The target is a ComF family protein from Weissella viridescens. Its binding site centres on a largely hydrophobic helix near the N terminus, together with the flanking loops and part of a later helix.

Target sequence: MELIENPTCDLCQQPLSDLEVLRGLFILKPCIICRTCKKRFERITGLKCRQCGRDVAEVDDNQCLDCRVWMKRTNGQIKHVSLYHYNEIMQHYFKYYKFQGGYHLSQLFCSEIQRTIRKMNVEVVVPIPLSDVKYSARGFNQVEAWLGTDYQQLLKRVHQTDSQSKRTKWERINSSNPFSVSTHQPYPKECRICLVDDIYTTGTTIRQAYEVIRQAGYRNICSLSLVHA

Starting minibinder, 90 residues: SEEERRLRVQAVFQIYTLAGLPKPEGGYAAVTLEEAERVVDERVPGSRLAEQLLELLRLLDAGDMEEFRIFLRQAFPENQRENAKRYYGN

Co-folded model of the target and the binder:
């Protein structure tokens, strides 16, 4: 006689309750986490920075200190939304999701990310591209996995073999930006673009993406990340 | 028990959701097994998930909790495999 135990939570590995298993029959997606783990994810609520979406305790024009510093260094504002704090359970989620062939863990957040994008009233969804090195190690782009099929690869990473000698003097001064815009751009310049990344930390990545999209002539840009660190 | 009531409500909820029906008058707890069987037969005939939910509901109403858990545990990995095929295209 063999003991049959309930299946385990995909994050904490504890047995699921009978109710959690029953709910799992209905879910068409392959990822199940227990209620305890689900409750540990911490949403960003309250007052938010109008640029990066960080929660703020004190507000000067609804803008955090980091974004005020960015405004002194750059000419453009961003309009970024983040959904969750980068807490211990979220760090654990990303370790499994990115490291252990965890493509199925995209299911935890894909519906919420897609709903948020729909509410942002955008026409073109653009994931931040994964470097070739990270793609080879991971086997997938974690942002694309959340988005399903409704995105466009408008951004590319600049390959490290691109020659500086092919560029004008002005382009060489600006060559630190790791992004370029795809040559295939069937979109009107007035279209509403949403850039999507996994984690907002310093803002460097997202602001570099904004910069090249703006240089290509697009004016209506917003952005989203799952997490703000 | 309270656990059994929550399980039953969940099973009925899932049947009505599969069938595309709104919450019934009187709530999910008031739905009889015969009503649930009619809903499945009329709205989602041949649905494997719907038939599994009916069997779970039958076991709950009979008070056969050990058989309920065995059936639930056997149904879960099959549904997860099918969901993975649909999601990943395998």
């Amino acid at each position: 006689m063999e003991l049959i135990e309930n299946p385990t939570c995909d994050l904490c590995q504890q047995p699921l309750s009978d109710l959690e298993v029953l709910r799992g029959l209905f879910i068409l997606k392959p990822c199940i986490i227990c209620r305890t783990c689900k409750k540990r994810f911490e949403r960003i609520t309250g007052l938010k920075c109008r640029q990066c979406g960080r929660d703020v305790a004190e507000v000067d024009d609804n803008q955090c200190l980091d974004c005020r510093v960015w405004m002194k260094r750059t000419n453009g504002q961003i309009k970024h939304v983040s959904l969750y704090h980068y807490n211990e359970i979220m760090q654990h989620y990303f370790k499994y999701y990115k490291f252990q062939g965890g493509y199925h863990l995209s299911q935890l957040f894909c519906s919420e990310i897609q709903r948020t994008i729909r509410k942002m009233n955008v026409e073109v969804v653009v994931p931040i591209p994964l470097s070739d090195v990270k793609y080879s190690a991971r086997g997938f782009n974690q942002v694309e996995a959340w988005l399903g099929t409704d995105y466009q690869q408008l951004l590319k990473r600049v390959h490290q073999t691109d020659s500086q000698s092919k560029r004008t003097k002005w382009e060489r001064i600006n060559s630190s930006n790791p992004f370029s815009v795809s040559t295939h751009q069937p979109y009107p310049k007035e279209c509403r673009i949403c850039l999507v990344d996994d984690i907002y930390t310093t803002g460097t990545t997202i602001r570099q993406a904004y910069e090249v999209i703006r240089q290509a002539g697009y004016r209506n840009i917003c952005s989203l990340s799952l997490v703000h660190a | 028990s309270e656990e059994e009531r929550r399980l039953r409500v969940q099973a009925v909820f899932q049947i009505y959701t599969l069938a595309g029906l709104p919450k019934p008058e009187g709530g999910y707890a008031a739905v009889t097994l015969e009503e649930a069987e009619r809903v499945v037969d009329e709205r989602v005939p041949g649905s494997r998930l719907a038939e599994q939910l009916l069997e779970l509901l039958r076991l709950l109403d009979a008070g056969d909790m050990e058989e309920f858990r065995i059936f639930l545990r056997q149904a879960f990995p099959e549904n997860q495999r099918e969901n993975a095929k649909r999601y990943y295209g395998n």

Nothing here comes from an assay: all structures and effects on binding are model predictions. Initially, binder helices 1, 3 and 4 meet the target helix spanning D18 to F26, and helix 4 also reaches target P7, P30 and Y103. Mutations are always in the binder, and each mutant is compared with the parent sequence, the best design so far.

Carrying E3H/Q10D/T17I, the modelled complex appears less stable than that of the parent sequence. No reliable pose emerges. Binder Q10 originally lies against target L19 and L22 and hydrogen-bonds to R23. The shorter aspartate may lose that reach, though the other mutations could also contribute.

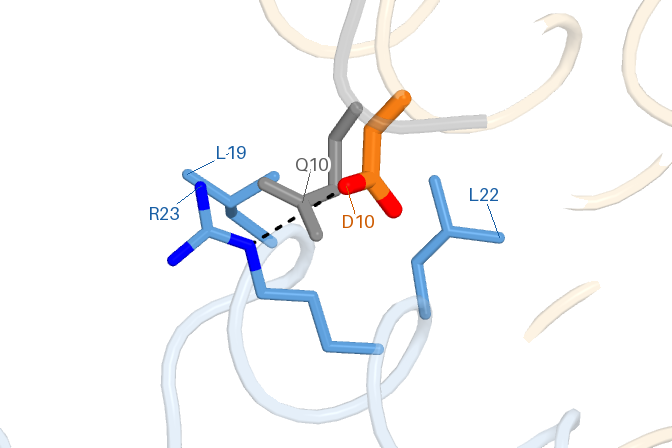
Q10D beside target L19, L22 and R23, with the old side chain gray, the new one orange and target residues blue. In every panel, a dashed line is a polar contact in that particular model; the discussion ignores those that don't recur across predictions.

Given R6L/L56E/R86L, the mutant is expected to fall short of the parent sequence in binding. Its placement is uncertain. All three original residues only graze the target, but L56E may bring a charge close to the hydrophobic target residues L22 and L25.

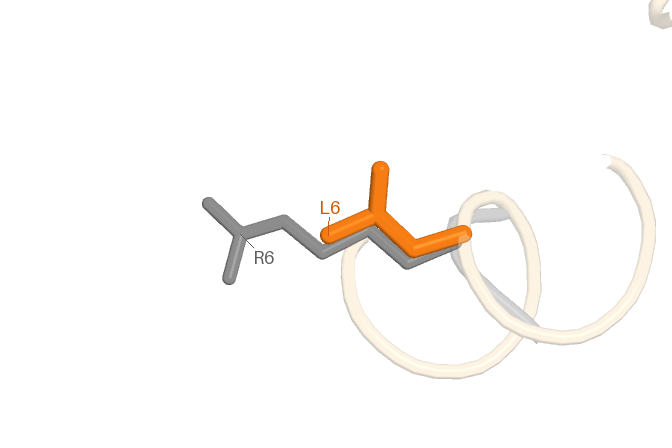
R6L, with the mutant overlaid on the parent's pose.

With A11V/L53W/Y87H/Y88T, predicted binding suffers. The binder's two tyrosines had covered target P30 and Y103 and formed hydrogen bonds nearby. Smaller replacements could leave that patch exposed, while the larger residues at 11 and 53 could crowd target L22, but there is no dependable pose to check.

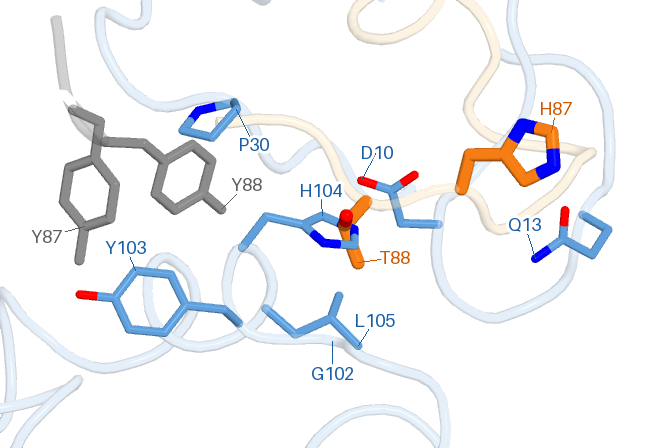
Y87H/Y88T overlaid on the parent's pose, near target P30, Y103 and H104.

Relative to the parent sequence, F71L/P77Y/N79Q/Q80M raises predicted affinity, and all four mutations are carried forward. Binder M80 rests on target P30, Y77 begins to brush target E2 and P7, and Q79 touches target L25 more lightly than asparagine did. Position 71 makes no lasting contact. Removing a proline may also steady helix 4.

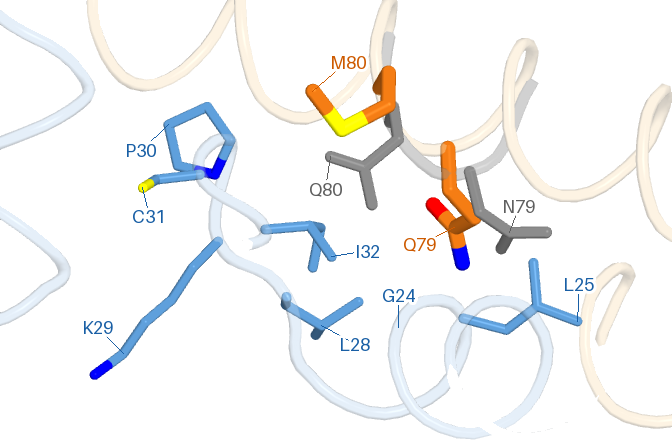
Q80M and N79Q near target L25, L28 and P30.

Carrying the reversion M80Q, the modelled complex appears more stable, so this becomes the parent sequence. Glutamine gives up close contact with target P30, while binder R73 and Q74 settle against target I4. The preceding gain therefore probably comes from among F71L, P77Y and N79Q, which stay.

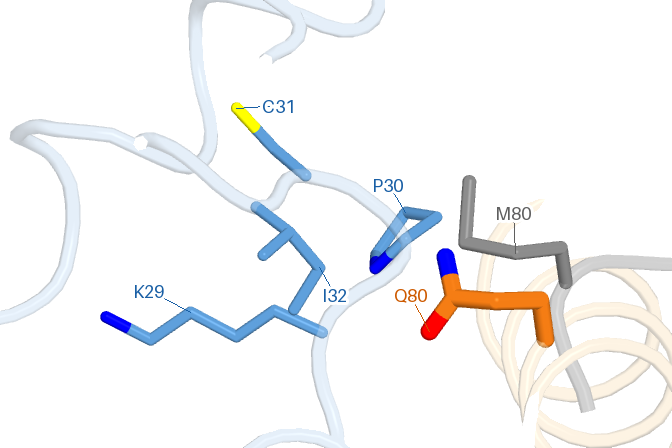
M80Q beside target K29, P30, C31 and I32.

Given R73H/Q74F/Y87K, binding is expected to fall far below that of the parent sequence. The model cannot settle on a pose. Two separate holds are probably disturbed: binder R73 and Q74 on the target's N-terminal loop, including a hydrogen bond to N6, and binder Y87 on target K29, P30 and Q107.

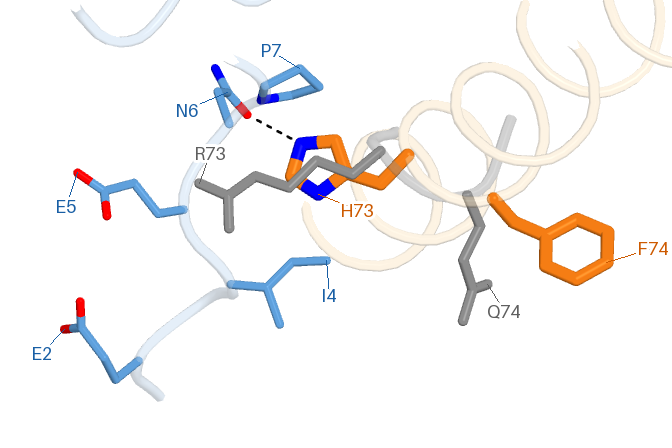
R73H/Q74F beside target I4, N6 and P7.

With L56Y/L72I/A84L/Y87N, computed binding weakens. Binder Y56 gains contact with target L22, L25 and F26, but I72 no longer reaches target L22 or L25, and N87 only skims target P30. The new aromatic packing apparently cannot offset the losses along helix 4.

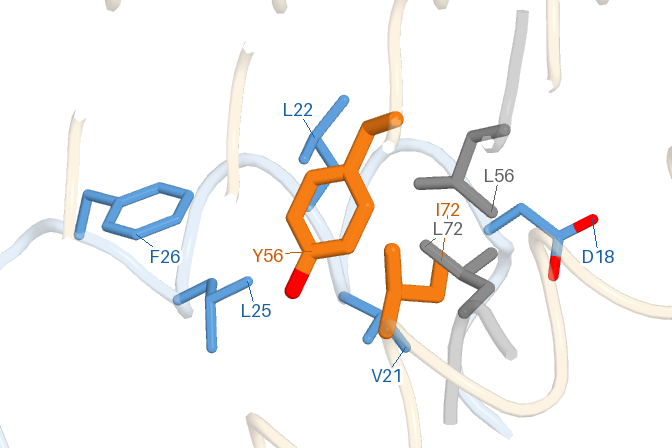
L72I and L56Y with target D18, V21, L22, L25 and F26.

Against the parent sequence, A11S/L49H/I70V greatly lowers predicted affinity. The mutant has no trustworthy pose. Binder L49 had lain against target L25 and F26, a greasy surface that probably suits histidine poorly, although the changes at 11 and 70 cannot be discounted.

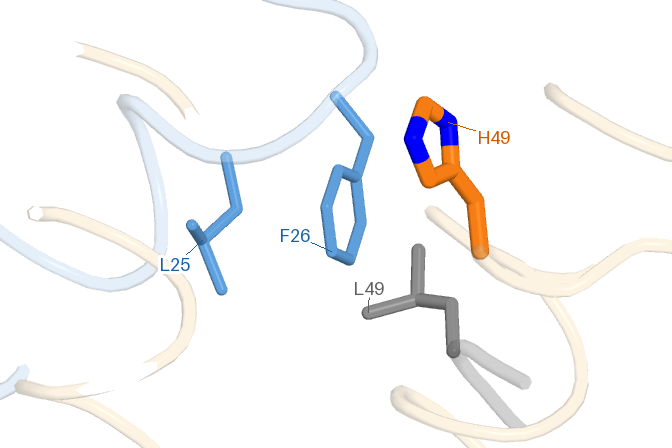
L49H beside target L25 and F26.

Carrying R69K/N83E/R86I/Y88H, the modelled complex appears far less stable, and its geometry is unresolved. In the parent sequence, binder R69 forms a salt bridge with target D18, and N83 hydrogen-bonds to the backbone of target I27 and K29. Glutamate lacks asparagine's hydrogen-bond donor, and lysine keeps arginine's charge but not its shape, so either could contribute.

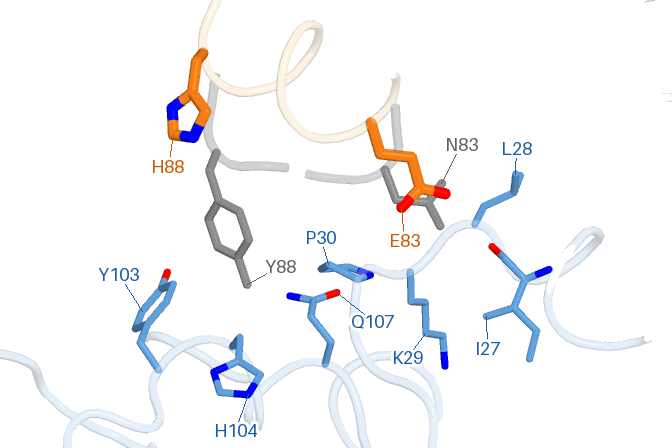
N83E and Y88H overlaid on the parent's pose, near target I27, K29, P30 and Y103.

Given Q14M, the mutant is expected to bind about as well as the parent sequence, which is retained. Methionine loses a hydrogen bond to the backbone of target L22 but still lies against L22 and F26, suggesting that nonpolar contact is enough here.

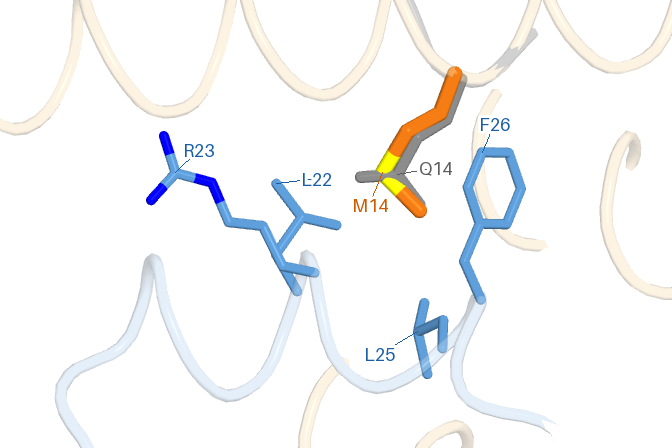
Q14M beside target L22 and F26.

With E3L/L18W/R69V/Y87Q, predicted binding suffers badly. No convincing pose is found. Valine cannot keep the salt bridge to target D18, glutamine removes the ring covering target P30, and tryptophan may be too bulky beside target F26.

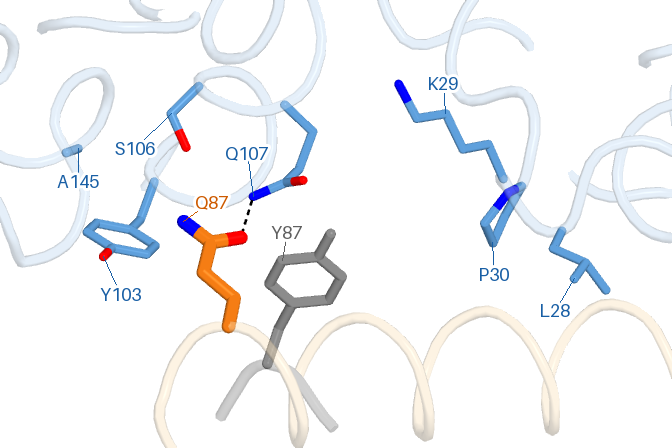
Y87Q near target K29, P30, Y103 and Q107.

Compared with the parent sequence, Q74E/Q80M/Y88F sharply lowers predicted affinity. The binder's position becomes uncertain. Q74E adds a charge where glutamine met target I4, Q80M restores a residue already disfavored, and Y88F removes a hydroxyl near target H104. The former contacts do not clearly explain so large a drop.

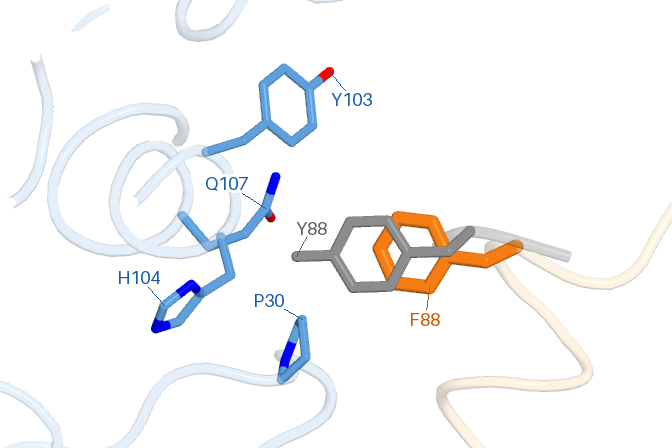
Y88F overlaid on the parent's pose, near target P30, Y103 and H104.

Carrying I70E alone, the modelled complex appears far less stable. Isoleucine only brushes target I4, yet its replacement also costs the contacts of binder Q74 with target I4 and binder R73 with target P7, plus the hydrogen bond from binder N83 to target I27. A negative charge may be unwelcome beside a target segment that holds hydrophobic I4 and acidic E2 and E5.

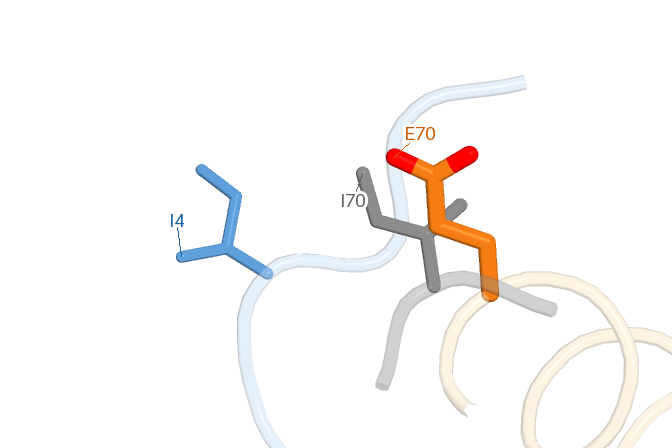
I70E beside target I4.

Given R6M/Q14M/Y87F, the mutant is expected to surpass the parent sequence in binding, and all three mutations are kept. Binder F87 stays on target P30 and Q107 and trades K29 for Y103 and H104. R6M removes a positive charge near target R35. Since Q14M alone is about neutral, better ring packing, reduced repulsion or both plausibly explain the gain.

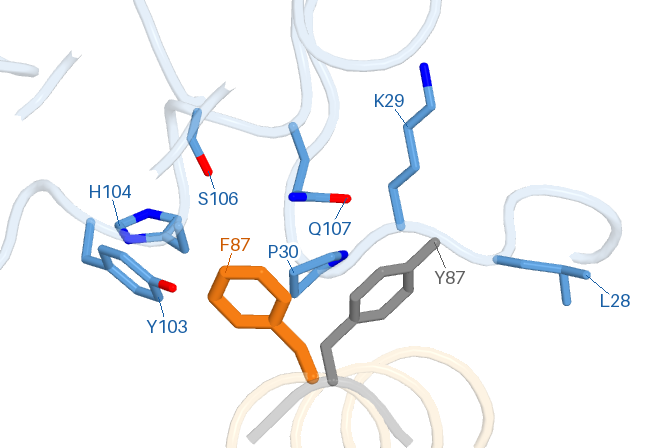
Y87F among target P30, Y103, H104 and Q107.

With the reversions M14Q/Y77P/Q79N/F87Y, computed binding deteriorates greatly. Binder Q14 recovers its hydrogen bond, but P77 loses the tyrosine's packing against target I4 and P7 and its bond to the E5 backbone. Binder Y87 keeps close contact only with target Q107. Both flanks of the interface seem to loosen.

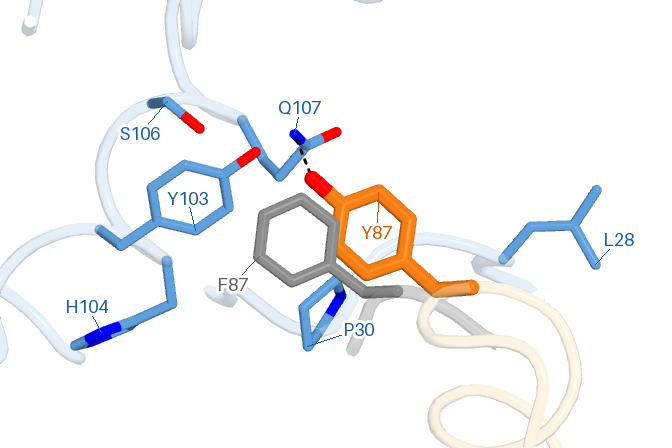
F87Y near target P30, Y103 and Q107.

Relative to the parent sequence, L18I/Q79N/F87Y strongly lowers predicted affinity. Binder I18 still meets target F26, N79 adds hydrogen bonds to the backbone of target G24 and I27, and Y87 bonds to target S106 and Q107 while leaving H104. These contacts do not account for the size of the loss, but they show that extra hydrogen bonds need not improve a design.

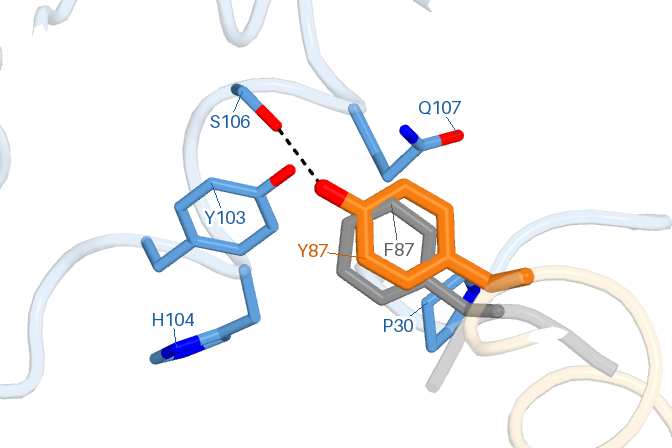
F87Y with target H104, S106 and Q107.

Carrying Q79M, the modelled complex appears about as stable as that of the parent sequence, which stays unchanged. Either side chain lies against target L25. Binder Q80 gains a hydrogen bond to the backbone of target K29 as binder R86 loses one to target L28, perhaps an even trade.

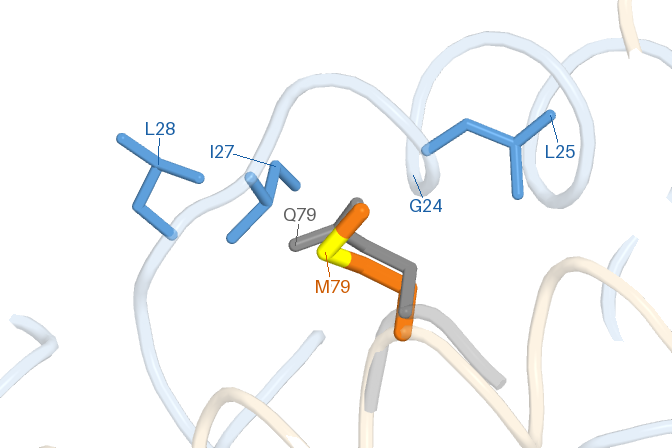
Q79M beside target G24, L25, I27 and L28.

The best design overall carries R6M/Q14M/F71L/P77Y/N79Q/Y87F and is predicted to bind far better than the starting minibinder.

Final sequence: SEEERMLRVQAVFMIYTLAGLPKPEGGYAAVTLEEAERVVDERVPGSRLAEQLLELLRLLDAGDMEEFRILLRQAFYEQQRENAKRFYGN

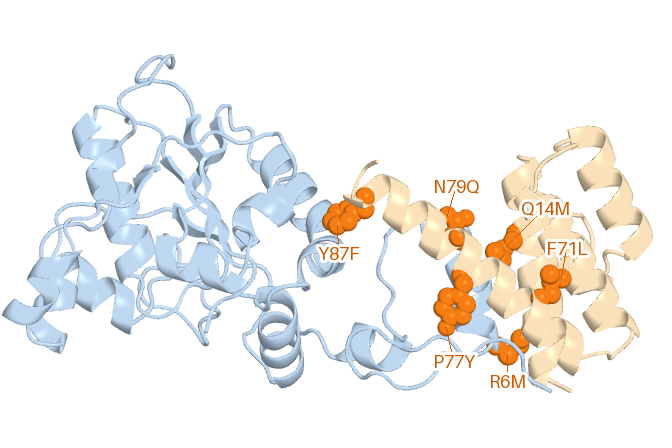
The final complex, with the target pale blue, the binder pale orange and side chains that differ from the start as orange spheres.

The predictions favor a binder that covers the target's helix, particularly L19, V21, L22, L25 and F26, with mostly nonpolar side chains. Binder L7, M14, T17, L18, L49, L72 and F76 supply that cover, and glutamine and methionine serve about equally at 14 and 79. The best design also keeps polar anchors from binder Q10 to target R23, binder R69 to target D18, and binder N83 to the target backbone at I27 and K29, though none is tested alone.

On one flank, the favored designs place binder I70, R73, Q74 and Y77 along the target's N-terminal loop. On the other, they put an aromatic ring at 87, phenylalanine in the best design, against target P30 and Y103. Single mutations argue against glutamate at binder position 70 and methionine at 80. Combined mutations suggest, less firmly, avoiding polar replacements at 49, 56 and 87, loss of arginine at 69 or 73, and a return to proline at 77 or asparagine at 79.